The target is the ketoreductase (KR) domain of chalcone synthase cfoA from Aspergillus candidus.

Target sequence: GTVLITGGTGGLGAMLSRDIVHAHGAKSLLLVSRSGIEATGARELYDELRSANAAVRVEACDVSDRAQLAALLDNHNHHQYPPITTVIHCAGVVSDAFLGSQTPERVSSVLRPKVDAAWNLHDLVPDTVRSFVLFSSYVSVLGNEGQAAYSAGNAFLDALARFRVARGLPALSLAWGPWA

Starting binder sequence: MEELKKFAEELLDKLIDEGKTEDEVIELYKKRLPEIKKLSEKDFYELLLHFFEYFLIQAEEKGYTKEQIHSAVNVLVRMASALP

A model of the two together, with the target as the first chain:
């Protein structure tokens, strides 16, 4: 089936797309980001994955906009691409350096689109999905104000994963970053 | 800890169902802050997690608006930020 990767054109999403093609033999990928193919490094990633015999599409989609996500998914169905069976949500993963000086208000402004996107994916993805993976950034809840504030977003993703599992739906929530 | 989880549920109910402002809810939260500061990092995270689990159940059953979702996020961010 098709692997949908949000935030798929850069950073963690790009790394995961390479791993999924190389290590797991994925043959159909749908990479989304706000800028799509125009994102820095996206053309190079596209060319690389295509040369490894994956059918890759790169689409500009703001997944925090429910209508844009719905249109993307409808178009996928109408073109009869392989059904979406895996969703990997990487959009909104930030570095520790970004968090070090942020106020709670600035963190909230970053988290609201991340929360909206995760909820829209949960609400709109088809029942063909067998793997639903949510990535967040690892941060300490007892760190500075920016780190503590960002952990609220991690709690939302973890809660959404638990909510889905309680209803018999697939979910996994993973924190990305240095681990102890 | 079960009492603090019920407290978190009450804060959400006040914010969404009873029309309290974010500031009013944070003032209520602050009254329990000395007790909350005694929690381990793991237990505090579990409290945040419980708040959103309760929120998601209520949101699905009651059909919360995007504004209500954002208000809950704002409150949780402020709850976490008050701890350090």
């Amino acid at each position: 089936g098709t692997v949908l990767i949000t935030g798929g054109t850069g950073g963690l999403g790009a790394m995961l797309s390479r791993d999924i093609v190389h290590a797991h033999g994925a043959k159909s990928l749908l990479l989304v980001s706000r800028s799509g193919i125009e994102a820095t490094g996206a053309r190079e990633l596209y060319d690389e994955l295509r040369s490894a015999n994956a059918a890759v599409r790169v689409e500009a989609c703001d997944v925090s906009d429910r209508a844009q996500l719905a249109a993307l998914l409808d178009n996928h169905n109408h073109h009869q691409y392989p059904p979406i069976t895996t969703v990997i949500h990487c959009a909104g993963v930030v570095s520790d350096a970004f968090l070090g000086s942020q106020t709670p208000e600035r963190v909230s402004s970053v988290l609201r689109p991340k929360v909206d996107a995760a909820w829209n994916l949960h609400d709109l993805v088809p029942d063909t999905v067998r793997s639903f993976v949510l990535f967040s950034s690892y941060v300490s809840v007892l760190g500075n104000e920016g780190q503590a504030a960002y952990s609220a977003g991690n709690a939302f993703l973890d809660a959404l994963a638990r909510f889905r599992v309680a209803r018999g739906l697939p979910a996994l929530s993973l924190a990305w970053g240095p681990w102890a | 800890m079960e009492e603090l989880k019920k407290f978190a549920e009450e804060l959400l109910d006040k914010l969404i169902d009873e029309g309290k402002t974010e500031d009013e809810v944070i003032e209520l939260y602050k009254k329990r802050l000395p007790e909350i500061k005694k929690l381990s990092e793991k237990d505090f995270y579990e409290l945040l997690l419980h708040f959103f689990e309760y929120f998601l159940i209520q949101a699905e059953e009651k059909g919360y608006t995007k504004e209500q979702i954002h208000s809950a996020v704002n409150v949780l961010v402020r709850m976490a930020s008050a701890l350090p």

However plausible they seem, the structures and binding effects described here are computed predictions, not measurements.

## Variant 1: Leu76

Q: What is the expected effect on affinity of changing binder leucine 76 to phenylalanine?

A: A decrease, so the starting design remains the incumbent, the best design so far. Leu76, in helix 4, rests against target Ala152, whereas the phenylalanine finds no steady partner. Binder Glu41 also loses its hydrogen bonds to target Ser140 and Val141, suggesting that the disturbance spreads.

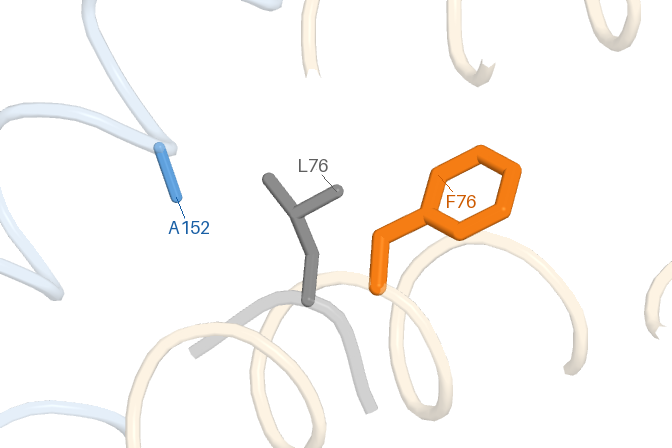
Leucine 76 to phenylalanine beside target Ala152, with the old side chain gray, the new one orange and the target blue. Dashes in these pictures mark polar contacts in a single prediction; the text follows the consensus of the predictions, so the two can differ.

## Variant 2: Leu49

Q: Does changing binder leucine 49 to tyrosine loosen the predicted hold on the target?

A: Yes, greatly. Both side chains reach from helix 3 to target Asp158, Ala159 and Arg162, and tyrosine adds a hydrogen bond to that arginine. However, binder Glu41 loses its links to target Ser140 and Val141. The larger ring may fit only by shifting the helix.

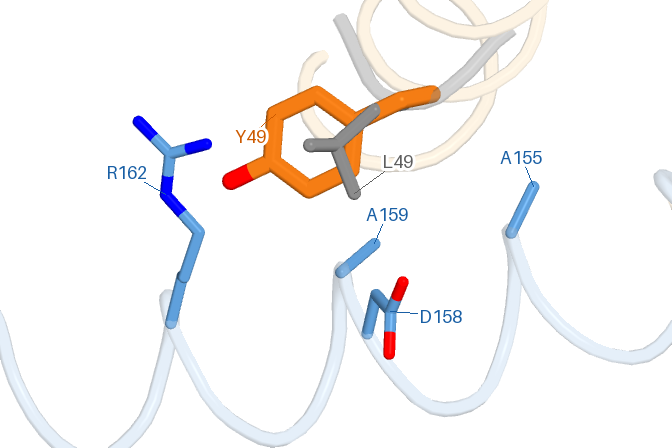
Leucine 49 to tyrosine, with target Asp158, Ala159 and Arg162.

## Variant 3: Leu56

Q: With leucine 56 changed to isoleucine, is the binder predicted to bind less well than the incumbent?

A: No, better, and this variant becomes the incumbent. Either helix 3 side chain sits in the hydrophobic patch of target Trp119, Phe156, Ala159, Leu160 and Phe163. Nearby, binder Leu48, Phe55 and Ala59 gain contacts with target Ala152, Phe156 and Trp119, respectively, although the binder's tail loses contacts. Branching closer to the backbone may seat the helix more snugly.

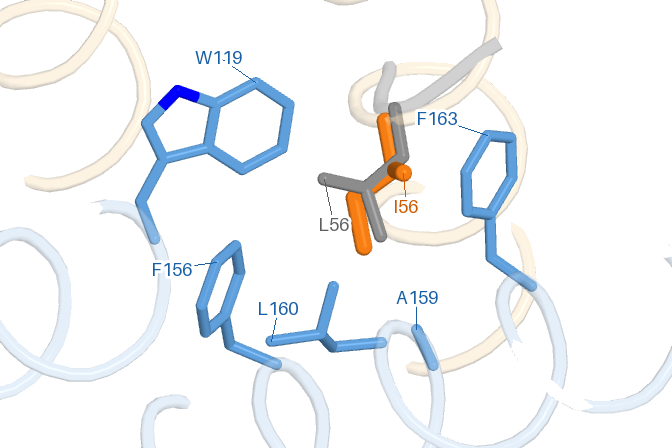
Leucine 56 to isoleucine among target Trp119, Phe156, Ala159, Leu160 and Phe163.

## Variant 4: Ile57

Q: What does changing binder isoleucine 57 to valine do to predicted affinity?

A: It leaves it about the same, and Ile57 stays. Both residues touch target Phe163 from helix 3, so isoleucine's extra carbon appears to add little.

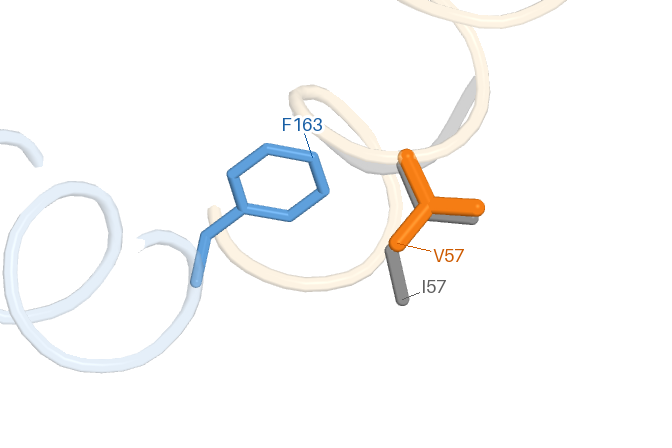
Isoleucine 57 to valine beside target Phe163.

## Variant 5: Glu41 and Val73

Q: Should changing binder glutamate 41 to aspartate together with valine 73 to lysine be avoided?

A: No, predicted binding improves slightly, and both changes enter the incumbent. In helix 3, the shorter Asp41 gives up glutamate's contact with target Val141. In helix 4, Val73 touches target Arg112 and Val115; lysine keeps the latter contact and forms a salt bridge with target Asp116, which binder His70 releases. The charge pairing plausibly helps, but neither change is tested alone.

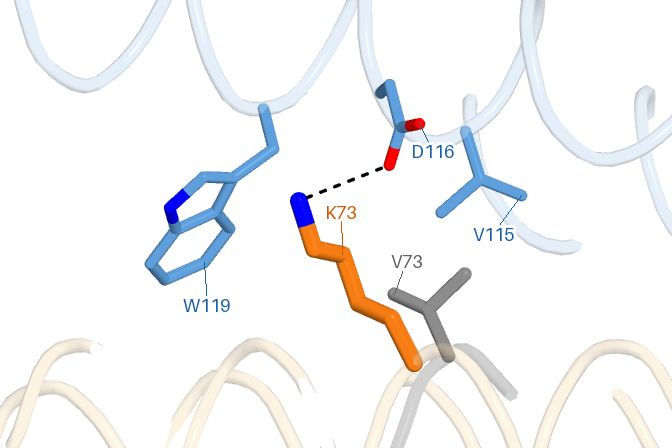
Valine 73 to lysine near target Val115, Asp116 and Trp119, with the old binder laid onto the new pose.

## Variant 6: Phe52

Q: How is affinity expected to respond to changing binder phenylalanine 52 to alanine?

A: It falls. The ring of Phe52, in helix 3, covers target Ala152, Ala155 and Phe156, while alanine only grazes that area. The target's small alanines probably leave a hollow that takes a large side chain to fill.

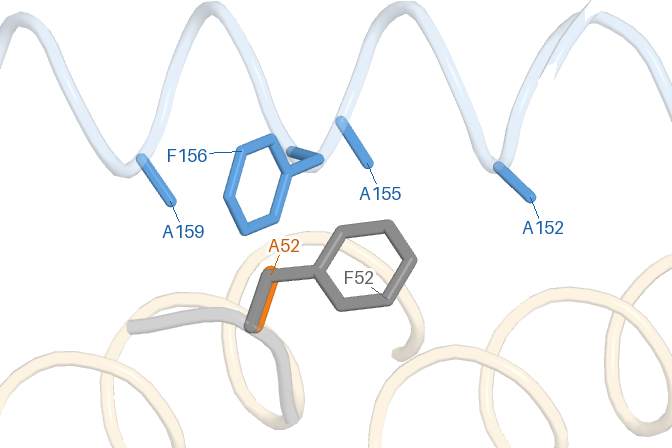
Phenylalanine 52 to alanine, with target Ala152, Ala155, Phe156 and Ala159.

## Variant 7: Phe44

Q: Does changing binder phenylalanine 44 to valine weaken the modelled hold on the target?

A: No, the hold becomes firmer, and this is the new incumbent. Phe44, in helix 3, touches target Ala148, while valine makes no lasting target contact. Binder Leu83 now meets that alanine and forms a backbone hydrogen bond to target Gln102, and binder Leu76 reaches target Leu111. Removing the ring may give the binder's tail room to settle.

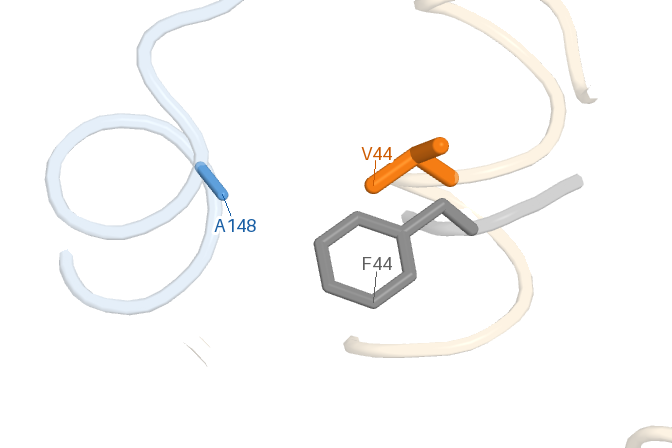
Phenylalanine 44 to valine beside target Ala148.

## Variant 8: Phe52 and Phe55

Q: Is a binder combining phenylalanine 52 to alanine with phenylalanine 55 to methionine predicted to bind less well than the incumbent?

A: Yes, far less well. Ala52 hardly reaches the surface that the ring covers, and position 55, also in helix 3, trades target Trp119 for Phe156. Binder Leu48 and Ala59 lose contacts too. Removing both rings probably undermines this face of the helix, though the methionine's share is unclear.

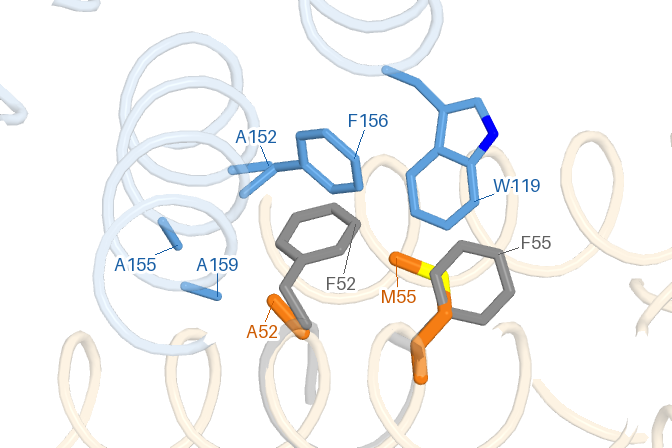
Phenylalanine 52 to alanine and phenylalanine 55 to methionine, with target Trp119, Ala152, Ala155 and Phe156.

## Variant 9: Phe55

Q: What does changing binder phenylalanine 55 to leucine do to computed affinity?

A: Very little, and the incumbent stands. Leucine preserves the contact with target Trp119, which suggests that a nonpolar side chain with enough reach can serve here without being aromatic.

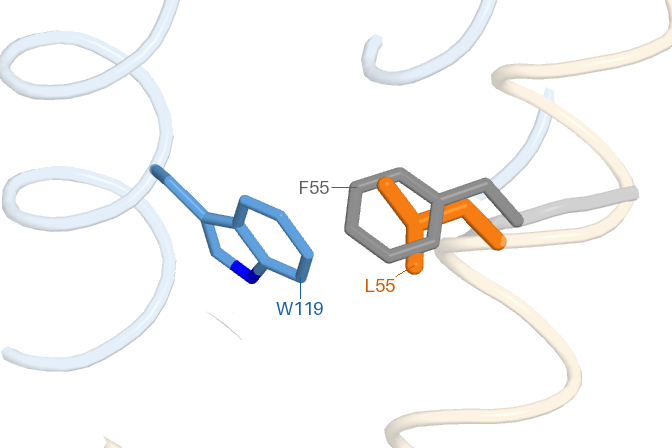
Phenylalanine 55 to leucine beside target Trp119.

## Variant 10: Phe52

Q: Is binder phenylalanine 52 to methionine a change to avoid?

A: Yes, predicted binding drops sharply. Phe52 lies against target Ala152, Ala155 and Phe156, but the methionine variant cannot be placed reliably, so its contacts are unknown. A flexible chain may be a poor substitute for a broad, rigid ring.

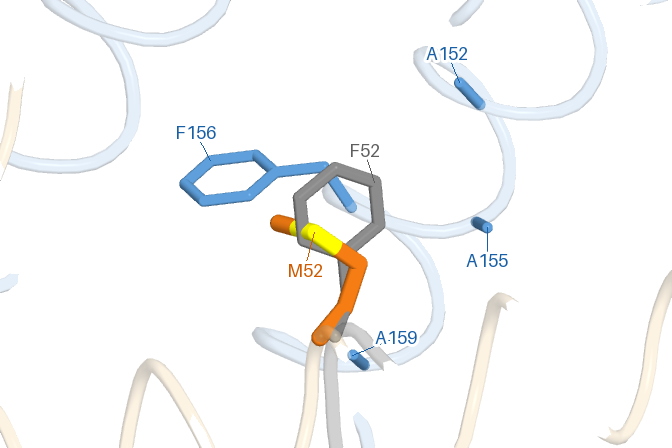
Phenylalanine 52 to methionine, with target Ala152, Ala155, Phe156 and Ala159.

## Variant 11: Leu49

Q: What shift in affinity is expected from changing binder leucine 49 to asparagine?

A: None to speak of, so Leu49 stays. Its packing against target Asp158 and Ala159 gives way to hydrogen bonds with target Arg162 and the backbone of target Ala155, apparently an even trade. Since tyrosine also bonds to that arginine yet fares badly, size may matter more here than polarity.

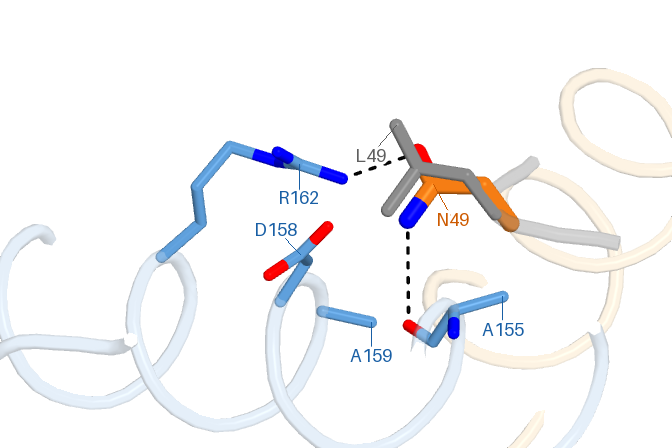
Leucine 49 to asparagine, with target Ala155, Asp158, Ala159 and Arg162.

## Variant 12: Ile69

Q: Does changing binder isoleucine 69 to tryptophan reduce the predicted grip on the target?

A: No, the grip is essentially unaffected, and Ile69 stays. Isoleucine touches target Trp119 from helix 4, and tryptophan extends to target Val115 and Asp116 as well. There seems to be room for the ring but little to gain from it.

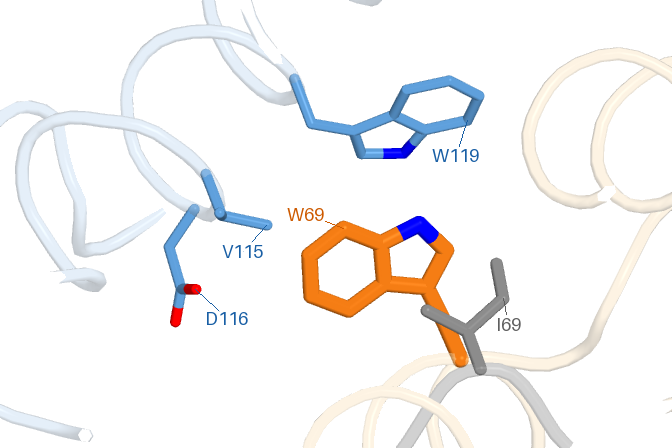
Isoleucine 69 to tryptophan, with target Val115, Asp116 and Trp119.

## Variant 13: Phe52 and Ala80

Q: Is a binder combining phenylalanine 52 to methionine with alanine 80 to tryptophan expected to bind less well than the incumbent?

A: Yes, much less well, and it adopts a different pose. Met52 retains target Ala152 and Phe156 but exchanges target Ala155 for Leu111. Ala80, in helix 4, only brushes target Gln102, Val107, Ala148 and Ala149, whereas Trp80 lies on target Phe156, Ala159, Leu160 and Phe163. Binder Ile56 occupies that patch in the incumbent, so the interface has been rearranged.

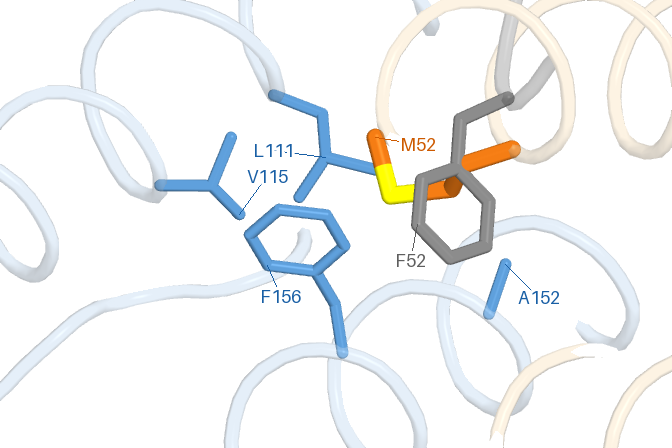
Phenylalanine 52 to methionine near target Leu111, Val115, Ala152 and Phe156, with the old binder laid onto the new pose.

## Variant 14: Leu76

Q: What does changing binder leucine 76 to tryptophan do to modelled affinity?

A: It leaves it roughly level, and Leu76 stays. The contact moves from target Leu111 to Val115, one nonpolar partner for another. Bulk alone therefore seems not to explain phenylalanine's result here, although that change is made in a different incumbent.

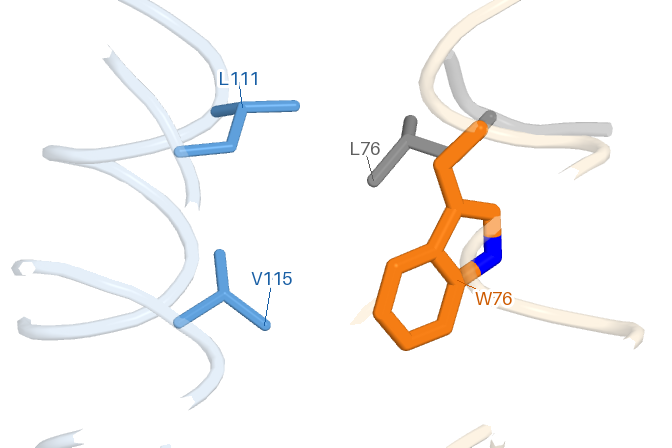
Leucine 76 to tryptophan, with target Leu111 and Val115.

## Variant 15: Phe55

Q: Should changing binder phenylalanine 55 to valine be avoided?

A: Yes, predicted binding falls steeply. No trustworthy pose emerges, so the new contacts cannot be read. Phenylalanine and leucine both reach target Trp119; valine may be too short to do so, and it is also less favorable in a helix.

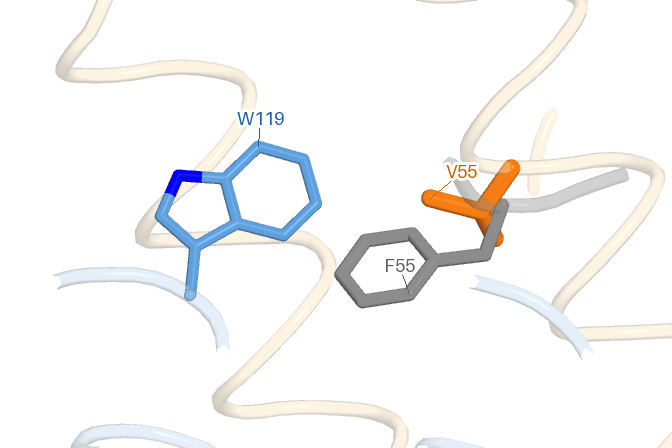
Phenylalanine 55 to valine beside target Trp119.

## Variant 16: Lys73

Q: What is the expected effect on affinity of changing binder lysine 73 to threonine?

A: A decrease. Threonine forms a hydrogen bond with target Arg112 and touches target Val115, but the salt bridge to target Asp116 disappears. Binder Leu76 and Leu83 also lose contacts. This suggests that a long, positively charged side chain suits the position.

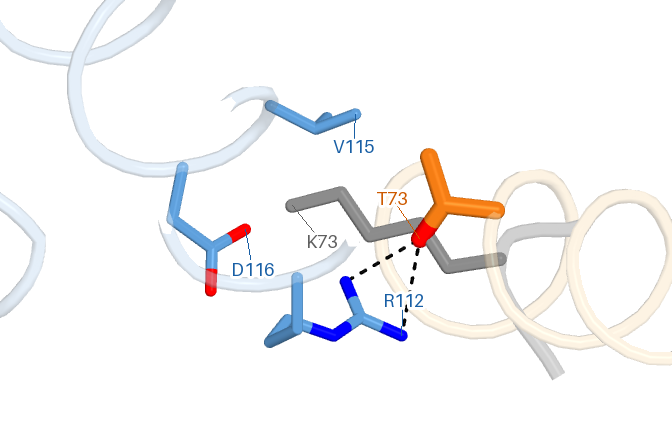
Lysine 73 to threonine, with target Arg112, Val115 and Asp116.

## Variant 17: Leu83

Q: Does changing binder leucine 83 to histidine loosen the computed hold on the target?

A: No, the hold is much the same, and Leu83 stays. In the tail loop, leucine touches target Ala148 and bonds through its backbone to target Gln102, while histidine only skims target Glu145 and Ala148. New contacts from binder Tyr45 to target Ser151 and Asn154 may offset the loss.

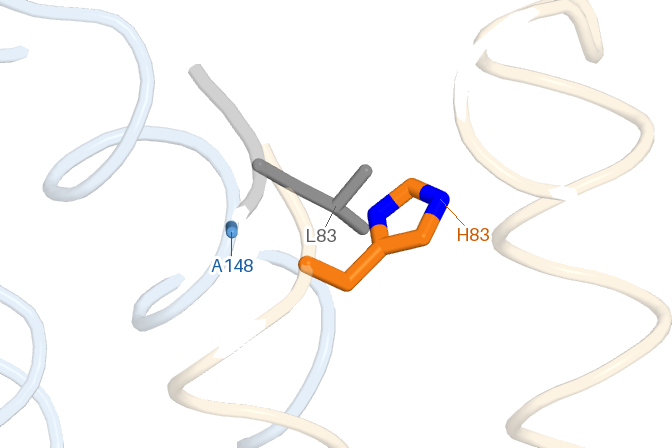
Leucine 83 to histidine beside target Ala148.

## Variant 18: Phe52

Q: With phenylalanine 52 changed to valine, is the binder predicted to bind less well than the incumbent?

A: Yes, by a wide margin. Valine still meets target Ala152 and Phe156, but it loses target Ala155 and the binder sits differently. Being hydrophobic appears insufficient here without the ring's size and shape.

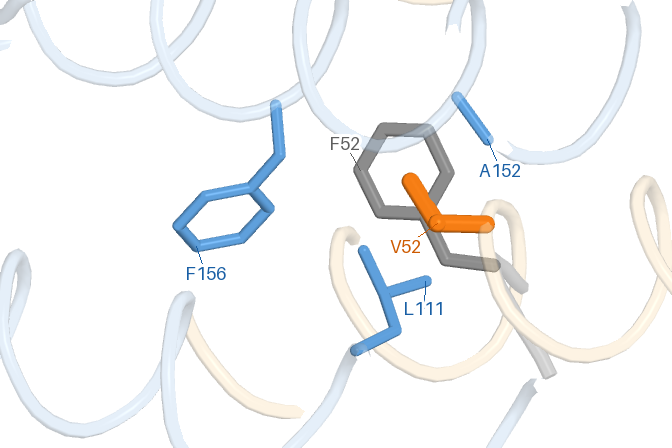
Phenylalanine 52 to valine near target Leu111, Ala152 and Phe156, with the old binder laid onto the new pose.

## The final incumbent

Variant 7 is the best overall, with far better predicted binding than the starting design. It carries glutamate 41 to aspartate, phenylalanine 44 to valine, leucine 56 to isoleucine and valine 73 to lysine.

Final binder sequence: MEELKKFAEELLDKLIDEGKTEDEVIELYKKRLPEIKKLSDKDVYELLLHFFEYFIIQAEEKGYTKEQIHSAKNVLVRMASALP

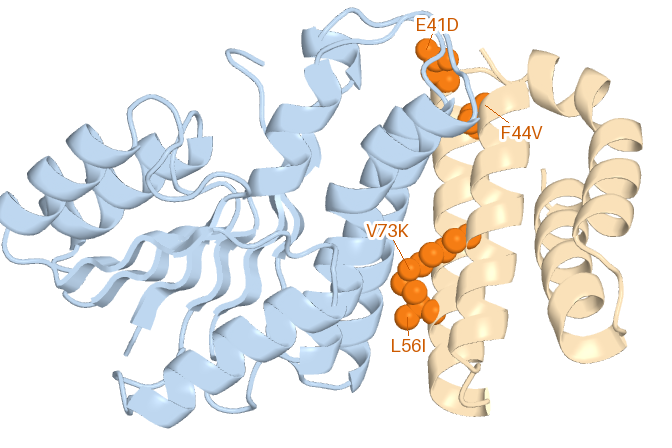
The whole final complex, with the target pale blue, the binder pale orange and the side chains that differ from the start as orange spheres.

## What the predictions favor

The predictions favor a hydrophobic face on binder helix 3. Phe52 covers target Ala152, Ala155 and Phe156, and outperforms every replacement tried. Isoleucine is preferred to leucine at binder position 56, in the patch around target Phe156 and Phe163. Binder position 55 appears to need a nonpolar side chain that reaches target Trp119, such as phenylalanine or leucine.

Complementary polar groups surround this core. Binder Lys73 pairs with target Asp116 and is preferred to threonine. The final model also pairs binder Tyr45, Glu53 and Glu61 with target Asp158, Arg162 and Arg167, respectively, although no variant tests them. At binder position 44, valine is favored over phenylalanine, perhaps because it lets the tail approach target Gln102 and Ala148.

The binder tolerates Asn49, Val57, Trp69, Trp76 and His83, each without predicted gain. The predictions argue against alanine, methionine or valine at position 52, valine at 55, tyrosine at 49, threonine at 73 and, at least in the starting design, phenylalanine at 76.